Client: The target is a MobA-like NTP transferase domain-containing protein from Thermoprotei, with this sequence: MVDAVVMAGGRGSRLGGVKKQLLEVCGRRLIDVALTAAKEINSSKIRICIKKEDAPLVGIIEDPKIEVILCPGLGYVEDLNYILSSSNFPVIVLPADMPFLTSNVLKKFLDLAQKETADVVTLMVCKNGNCRESGISFFRRAGGSWVNVYFEEHPELRDIDTVDDMKWAESLCDSMEGIGKQR

The starting minibinder is: MKVKIEITLRDGTVKTETLNLVPDNSELNKGVVHIAAQRLAGDDDDPPSKVRLFTPDGEVKEFEAR

The predicted pose of the binder on its target:
Amino acid sequence: MVDAVVMAGGRGSRLGGVKKQLLEVCGRRLIDVALTAAKEINSSKIRICIKKEDAPLVGIIEDPKIEVILCPGLGYVEDLNYILSSSNFPVIVLPADMPFLTSNVLKKFLDLAQKETADVVTLMVCKNGNCRESGISFFRRAGGSWVNVYFEEHPELRDIDTVDDMKWAESLCDSMEGIGKQR
Amino acid sequence: MKVKIEITLRDGTVKTETLNLVPDNSELNKGVVHIAAQRLAGDDDDPPSKVRLFTPDGEVKEFEAR
Repeated sequence: MVDAVVMAGGRGSRLGGVKKQLLEVCGRRLIDVALTAAKEINSSKIRICIKKEDAPLVGIIEDPKIEVILCPGLGYVEDLNYILSSSNFPVIVLPADMPFLTSNVLKKFLDLAQKETADVVTLMVCKNGNCRESGISFFRRAGGSWVNVYFEEHPELRDIDTVDDMKWAESLCDSMEGIGKQR
Repeated sequence: MKVKIEITLRDGTVKTETLNLVPDNSELNKGVVHIAAQRLAGDDDDPPSKVRLFTPDGEVKEFEAR
């Protein structure tokens, strides 16, 4: 079993400063997509890292597995360090900006990560030979060894950052309905 | 704990960032600063050609990029 941390402190600066994690795409808040994926990988505990001023906007969460942690809001890495300092390991770290993230891609990543011996495994997303850190990472334990694993860009791993990203995502709602819209 | 991250891109450009990691957990900090280095590189380089970490106790670590 692996615990999960959802990093929900991002700003949509290219979206006019909106609270990106609370933005709805295809009828779901981006944070709820990440929470659903974390539940579907059978996480023992799920913690949301969010700034104090944003926490009331998440609303009432009745799932006993899910806890809201008030993070300092000092920046992604500082907030990650803060929440991981009180985490049990192993833990998977998830972003709250991927409208089509599913447990399927997370299970593939975890399968690769668990074959590694490094303390930290990061999911790199590659397009046309260029790769970037995705916001998905696995911390086996506190420690400084690390390895990257590489995935090709895929709708499940694409984040929302711009208005064009929003238009792209909304154009796919019907074809992705079986992944995103669950009752 | 203040940590300085220095990355060198393929074109020789150097980027730096200072982080204030609180609470200070020396083993965890090592892993977290790796994430910081990857994010500082962004998609400008894939990956950066060199990564250095500077800690307040004078320790400097250098990693070869992939």

Consultant: Every structure and change in binding here is a computational prediction, not a measurement.

Client: What happens with binder edits Val22 to Ile, Leu28 to Met and Gln38 to Met?

Consultant: Loop residue Val22 grazes target Asn81 and Tyr82. In the first helix, Leu28 rests on target Leu84, Ser85 and Phe139, and Gln38 on Met124 and Glu133. The trio scores below the start. Ile22 gains a backbone hydrogen bond to target Asn81, but Met28 shifts off Phe139 and Met38 leaves Met124. That lost packing may outweigh the bond.

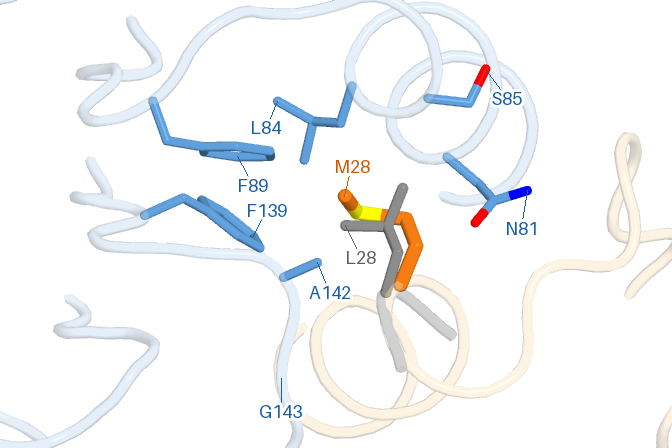
Leu28 to Met near target Leu84, Phe89 and Phe139, with the old side chain gray, the new one orange and target residues blue. The close-ups each come from a single predicted structure, whose polar contacts are dashed; the text counts only contacts that most of the models share.

Client: How about Asp46 to Glu?

Consultant: This binder loop residue lies against target Cys131. Predicted affinity falls. Glu46 hardly reaches Cys131, suggesting that the longer side chain fits poorly. The starting sequence remains the working design.

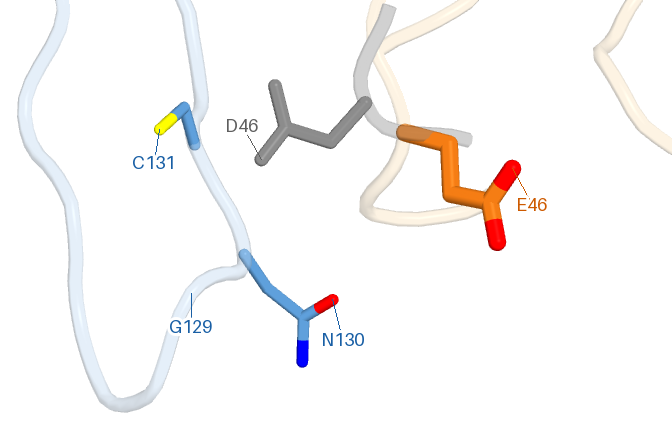
Asp46 to Glu beside target Asn130 and Cys131.

Client: And Lys30 to Leu?

Consultant: Lys30, in the binder's first helix, sits against target Gly144. The edit is expected to help and enters the working design. Leu30 keeps that contact, and a nonpolar side chain plausibly covers a glycine more easily than a charged one. Binder Val22 also shifts onto target Pro72 and Leu74, so the benefit may not be local.

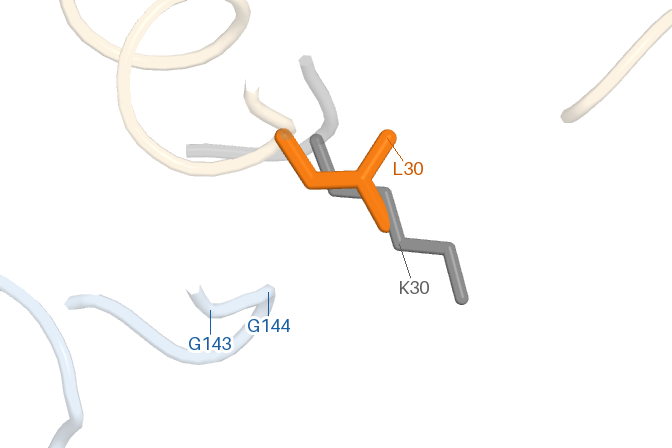
Lys30 to Leu beside target Gly143 and Gly144.

Client: What about Asn29 to Thr, Ile35 to Leu and Gln38 to Glu?

Consultant: All lie in that helix. The Asn29 backbone bonds to target Asn81, Ile35 meets Leu80 and Phe139, and Gln38 touches Met124 and Glu133. This step ranks far lower, and the binder has no reliable predicted placement. Glu38 might repel target Glu133, but there are no contacts to test that or separate the edits.

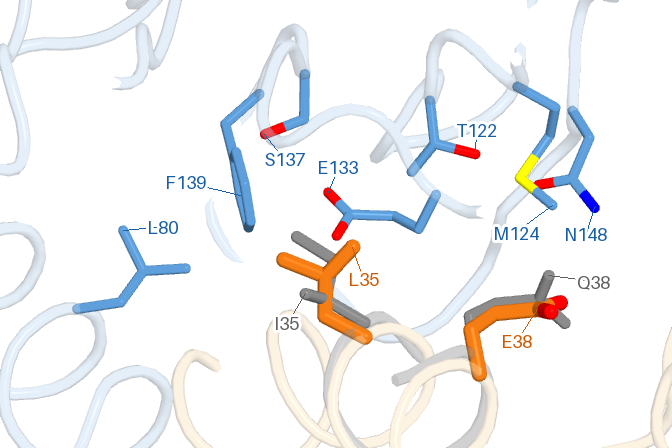
Ile35 to Leu and Gln38 to Glu, with target Leu80, Met124, Glu133 and Phe139.

Client: Suppose we take Thr18 to Ser, Gln38 to Asp and Asp43 to Glu?

Consultant: Strand residue Thr18 brushes target Glu78, Gln38 contacts Met124 and Glu133, and loop residue Asp43 skims Asn130 through Arg132. The result is inferior by the score. All three replacements keep similar contacts. An acid beside target Glu133 is again a suspect, though not isolated.

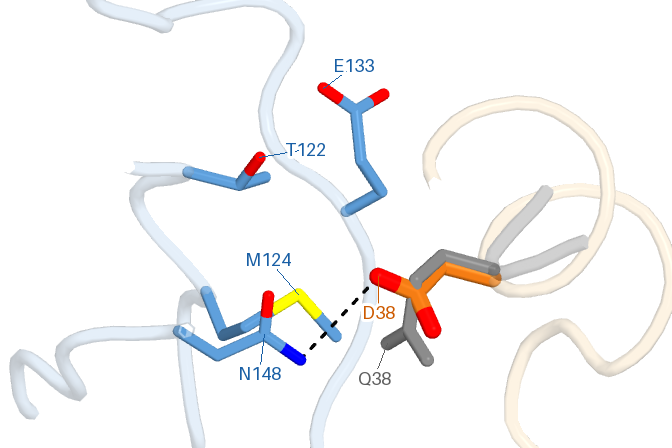
Gln38 to Asp near target Met124 and Glu133.

Client: What does Val22 to Met do alone?

Consultant: Binder Val22 now nestles against target Pro72 and Leu74. The variant scores below the working design. Met22 lies on target Asn81 and Tyr82 instead, bonding to Asn81 through its backbone, while binder Glu27 and Asn29 lose their backbone bonds to it. The longer side chain may unsettle this loop.

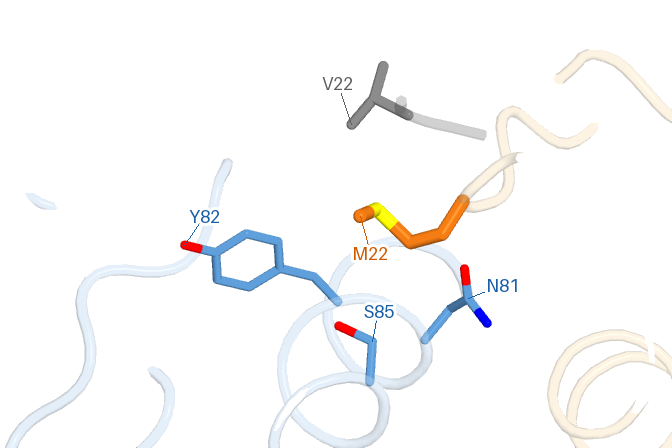
Val22 to Met near target Asn81 and Tyr82, with the old binder laid onto the new pose.

Client: And Ala65 to Arg?

Consultant: Ala65, in the binder's tail, has no lasting target contact. Predicted affinity is essentially unchanged, so the edit is set aside. Arg65 lies on target Trp146 and bonds to its backbone, but binder His34 loses its bond to target Asn148, perhaps offsetting the gain.

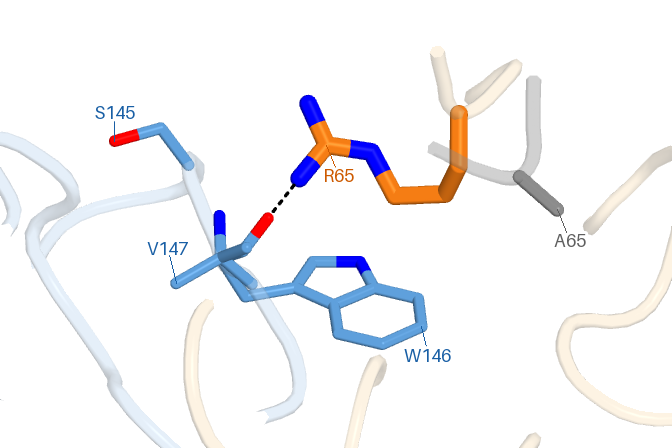
Ala65 to Arg beside target Trp146.

Client: How do Leu28 to Arg, Gln38 to Leu and Asp43 to Glu fare?

Consultant: Leu28 currently touches target Asn81, Gln38 meets Met124 and Glu133, and Asp43 is loosely near Asn130 through Arg132. Together the edits are expected to hurt. Leu38 adds target Thr122 and Glu43 stays loose, while Arg28 only grazes Ala142 and Gly143. A charge may be unwelcome at position 28, near the target's nonpolar Leu84 and Phe139.

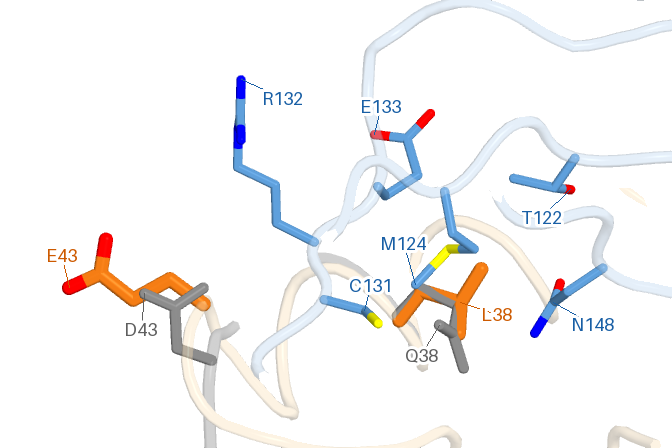
Gln38 to Leu and Asp43 to Glu, near target Met124, Arg132 and Glu133.

Client: What about His34 to Trp?

Consultant: His34, in the binder's first helix, rests on target Trp146 and hydrogen-bonds to it and Asn148. The variant ranks lower. Trp34 still touches Trp146 but bonds to the target Gly144 backbone instead, and binder Asp46 loses its bonds to target Asn148 and Tyr150. The site may favor histidine's compact, polar ring.

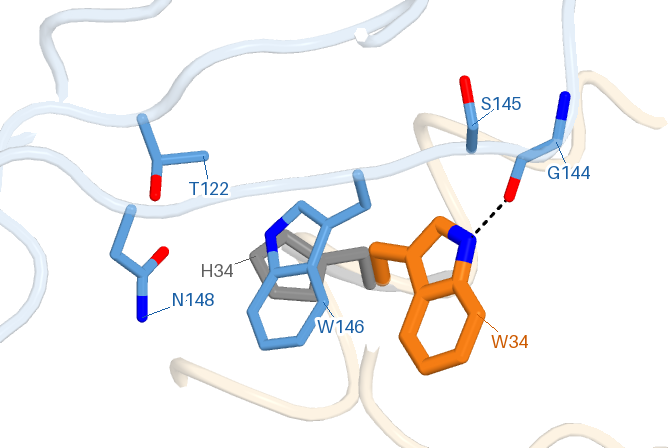
His34 to Trp among target Gly144, Trp146 and Asn148.

Client: And Arg39 to Gln?

Consultant: Arg39, further along that helix, lies on target Tyr76 and forms a salt bridge with Glu133. Predicted affinity drops. Gln39 keeps Tyr76 but, being shorter and neutral, loses Glu133. The missing charge pair is the likely cause.

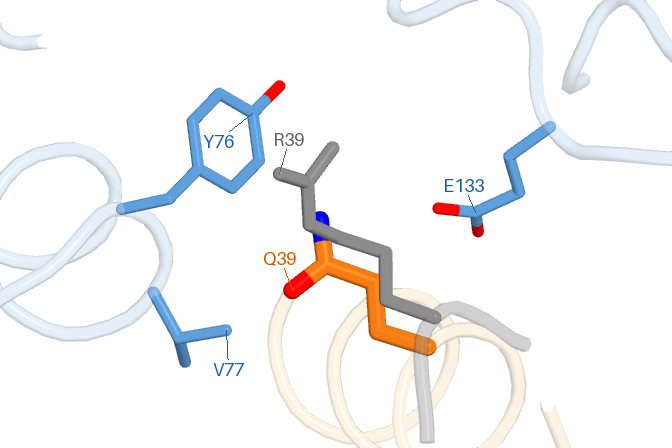
Arg39 to Gln near target Tyr76 and Glu133.

Client: What follows from Gly31 to Ser, Ala65 to Arg and Arg66 to Gln?

Consultant: Helix residue Gly31 shares a backbone hydrogen bond with target Gly143, and neither tail residue has a steady partner. The variant scores level with the working design and is not kept. Ser31 touches target Phe139 and bonds to Gly143, while Arg65 and Gln66 engage Trp146. Binder Val22 leaves target Pro72 and Leu74, so gains and losses may cancel.

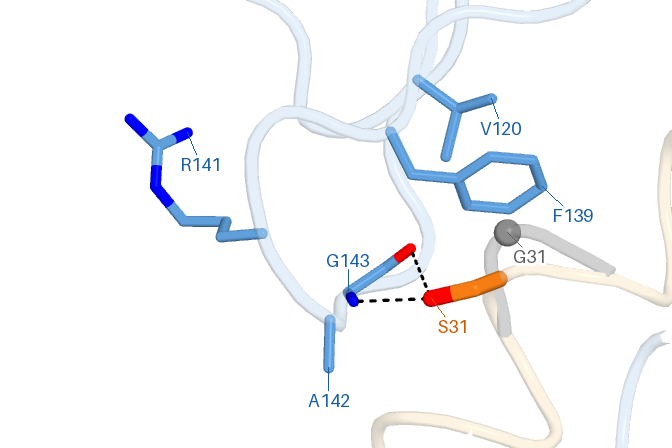
Gly31 to Ser beside target Phe139 and Gly143.

Client: How about Leu30 to Ile, Asp43 to Glu and Arg66 to Ala?

Consultant: Leu30 covers target Gly144, Asp43 skims Asn130 through Arg132, and Arg66 has no stable contact. The ranking barely moves, and the working design stands. Ile30 still covers Gly144, consistent with either nonpolar side chain serving. Glu43 reaches target Asn130 and Ala66 reaches Trp146, without evident benefit.

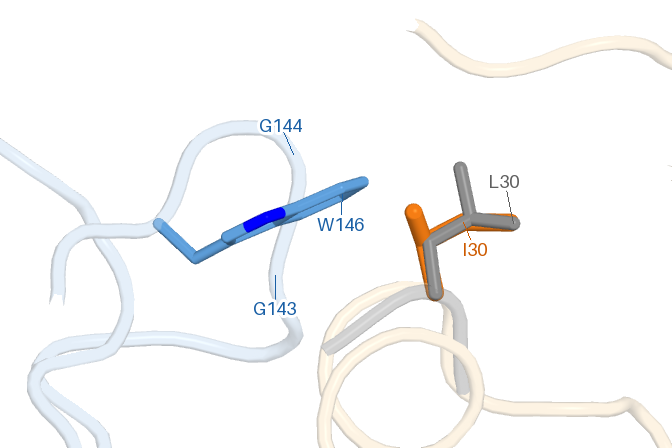
Leu30 to Ile near target Gly144.

Client: And Gly31 to Ser, Phe63 to Leu and Ala65 to Arg?

Consultant: Gly31 bonds to target Gly143, Phe63 in the binder's last strand leans on Trp146, and Ala65 has no regular partner. This set is superior by the score and becomes the working design. Ser31 again meets target Phe139 and Gly143, Leu63 lies on Gly144, and Arg65 on Trp146. The smaller Leu63 may leave room for Arg65. The earlier, neutral set had Gln66 and retained Phe63, which points toward Leu63 without isolating it.

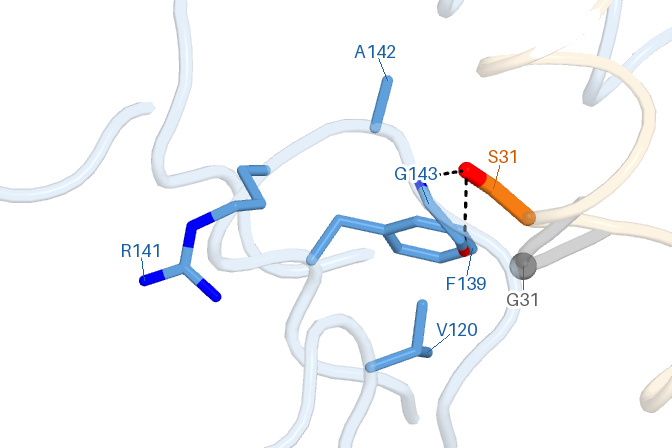
Gly31 to Ser with target Val120, Phe139 and Gly143.

Client: What about Glu27 to Asp, Ser31 to Ala and Asp43 to Leu?

Consultant: Helix residue Glu27 touches target Ala142 and bonds backbone to backbone with Gly143. Ser31 engages Phe139 and Gly143, and Asp43 now rests on Arg132. Predicted affinity falls sharply. Those partners are all retained, though binder Ile35 loses target Glu133 and binder Pro47 loses target Met124. The contacts do not explain so large a drop.

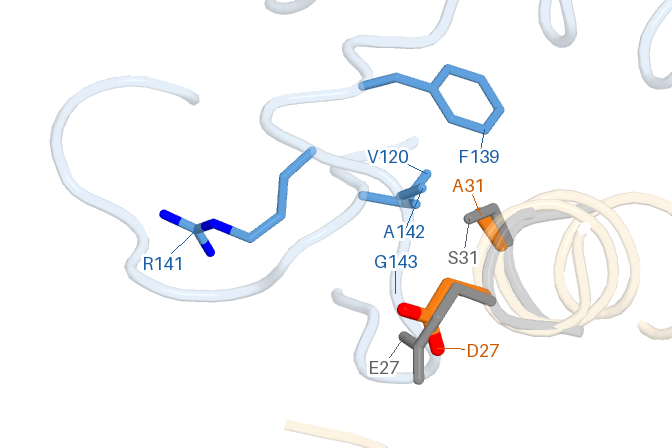
Ser31 to Ala and Glu27 to Asp, beside target Phe139, Ala142 and Gly143.

Client: And Pro23 to Ser, Glu27 to Ala and Asp43 to Pro?

Consultant: Loop residue Pro23 lies on target Tyr82 and Ser85, with a backbone bond to Asn81. Glu27 meets Ala142 and Gly143, and Asp43 meets Arg132. The combination ranks higher and is carried forward. Ser23 keeps only the Asn81 bond, while Ala27 and Pro43 retain their partners. Binder Asn20 and Leu28 gain backbone bonds to target Glu78 and Asn81, respectively. The loop may settle better without Pro23, but the edits share the credit.

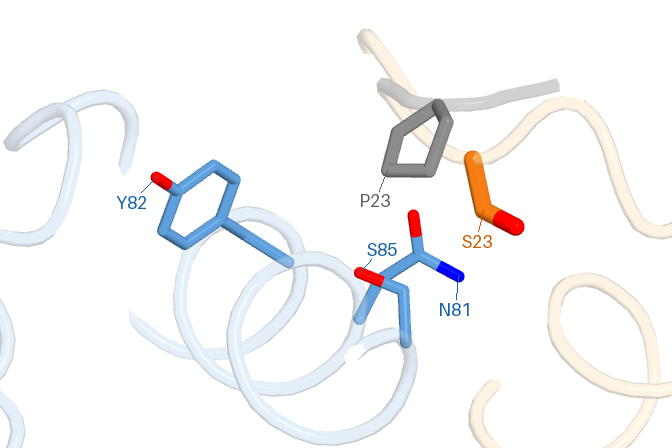
Pro23 to Ser near target Asn81, Tyr82 and Ser85.

Client: What does His34 to Lys do?

Consultant: Binder His34 now sits against target Val120 and Trp146 and hydrogen-bonds to Thr122. The variant scores far below the working design. Lys34 touches Gly144 and Trp146 but loses Val120 and Thr122. A flexible, charged chain probably cannot match the ring's combination of packing and hydrogen bonding.

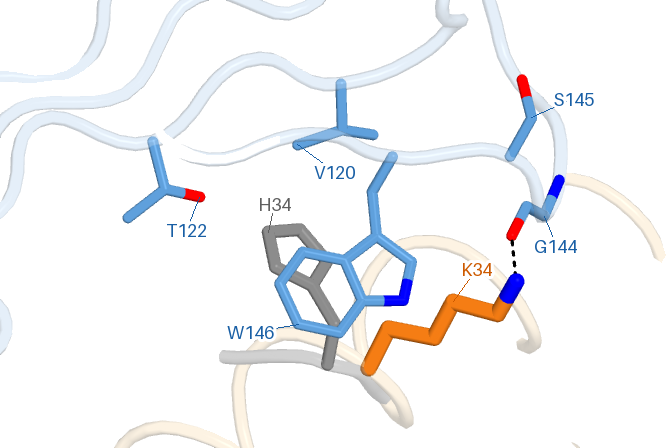
His34 to Lys among target Val120, Thr122 and Trp146.

Client: Which design is best overall?

Consultant: The working design with Ser23, Ala27, Leu30, Ser31, Pro43, Leu63 and Arg65 ranks far above the start, and its interface is predicted with confidence. Its sequence is: MKVKIEITLRDGTVKTETLNLVSDNSALNLSVVHIAAQRLAGPDDDPPSKVRLFTPDGEVKELERR

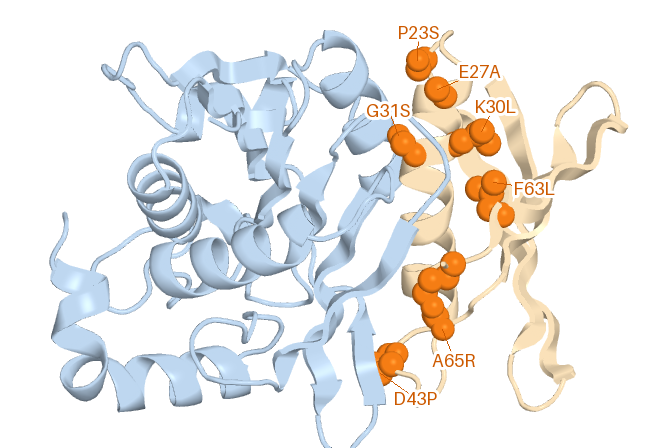
The final complex, with the target pale blue, the binder pale orange and side chains differing from the start as orange spheres.

Client: What does this target want from a binder?

Consultant: The predictions favor a helix with nonpolar Leu28, Val32, Ile35 and Ala36 covering target Val77, Leu80, Leu84 and Phe139. Beside it, the backbone of binder residues 20 to 23 bonds to target Glu78 and Asn81.

Single edits give the clearest preferences. They favor histidine at binder position 34 beside target Trp146, arginine at 39 to pair with target Glu133, and leucine over lysine at 30, although Leu30 has no steady contact in the final model. Grouped edits more tentatively favor neutral, polar Gln38, small residues at 23, 27 and 31, Pro43, and Leu63 together with Arg65.

The predictions argue against Trp or Lys at 34, Gln at 39 and, in the designs tried, longer side chains at 22 and 46. Acids at 38 and arginine at 28 are also suspect. Extra contacts alone do not ensure higher predicted affinity, so each should be weighed against what it displaces.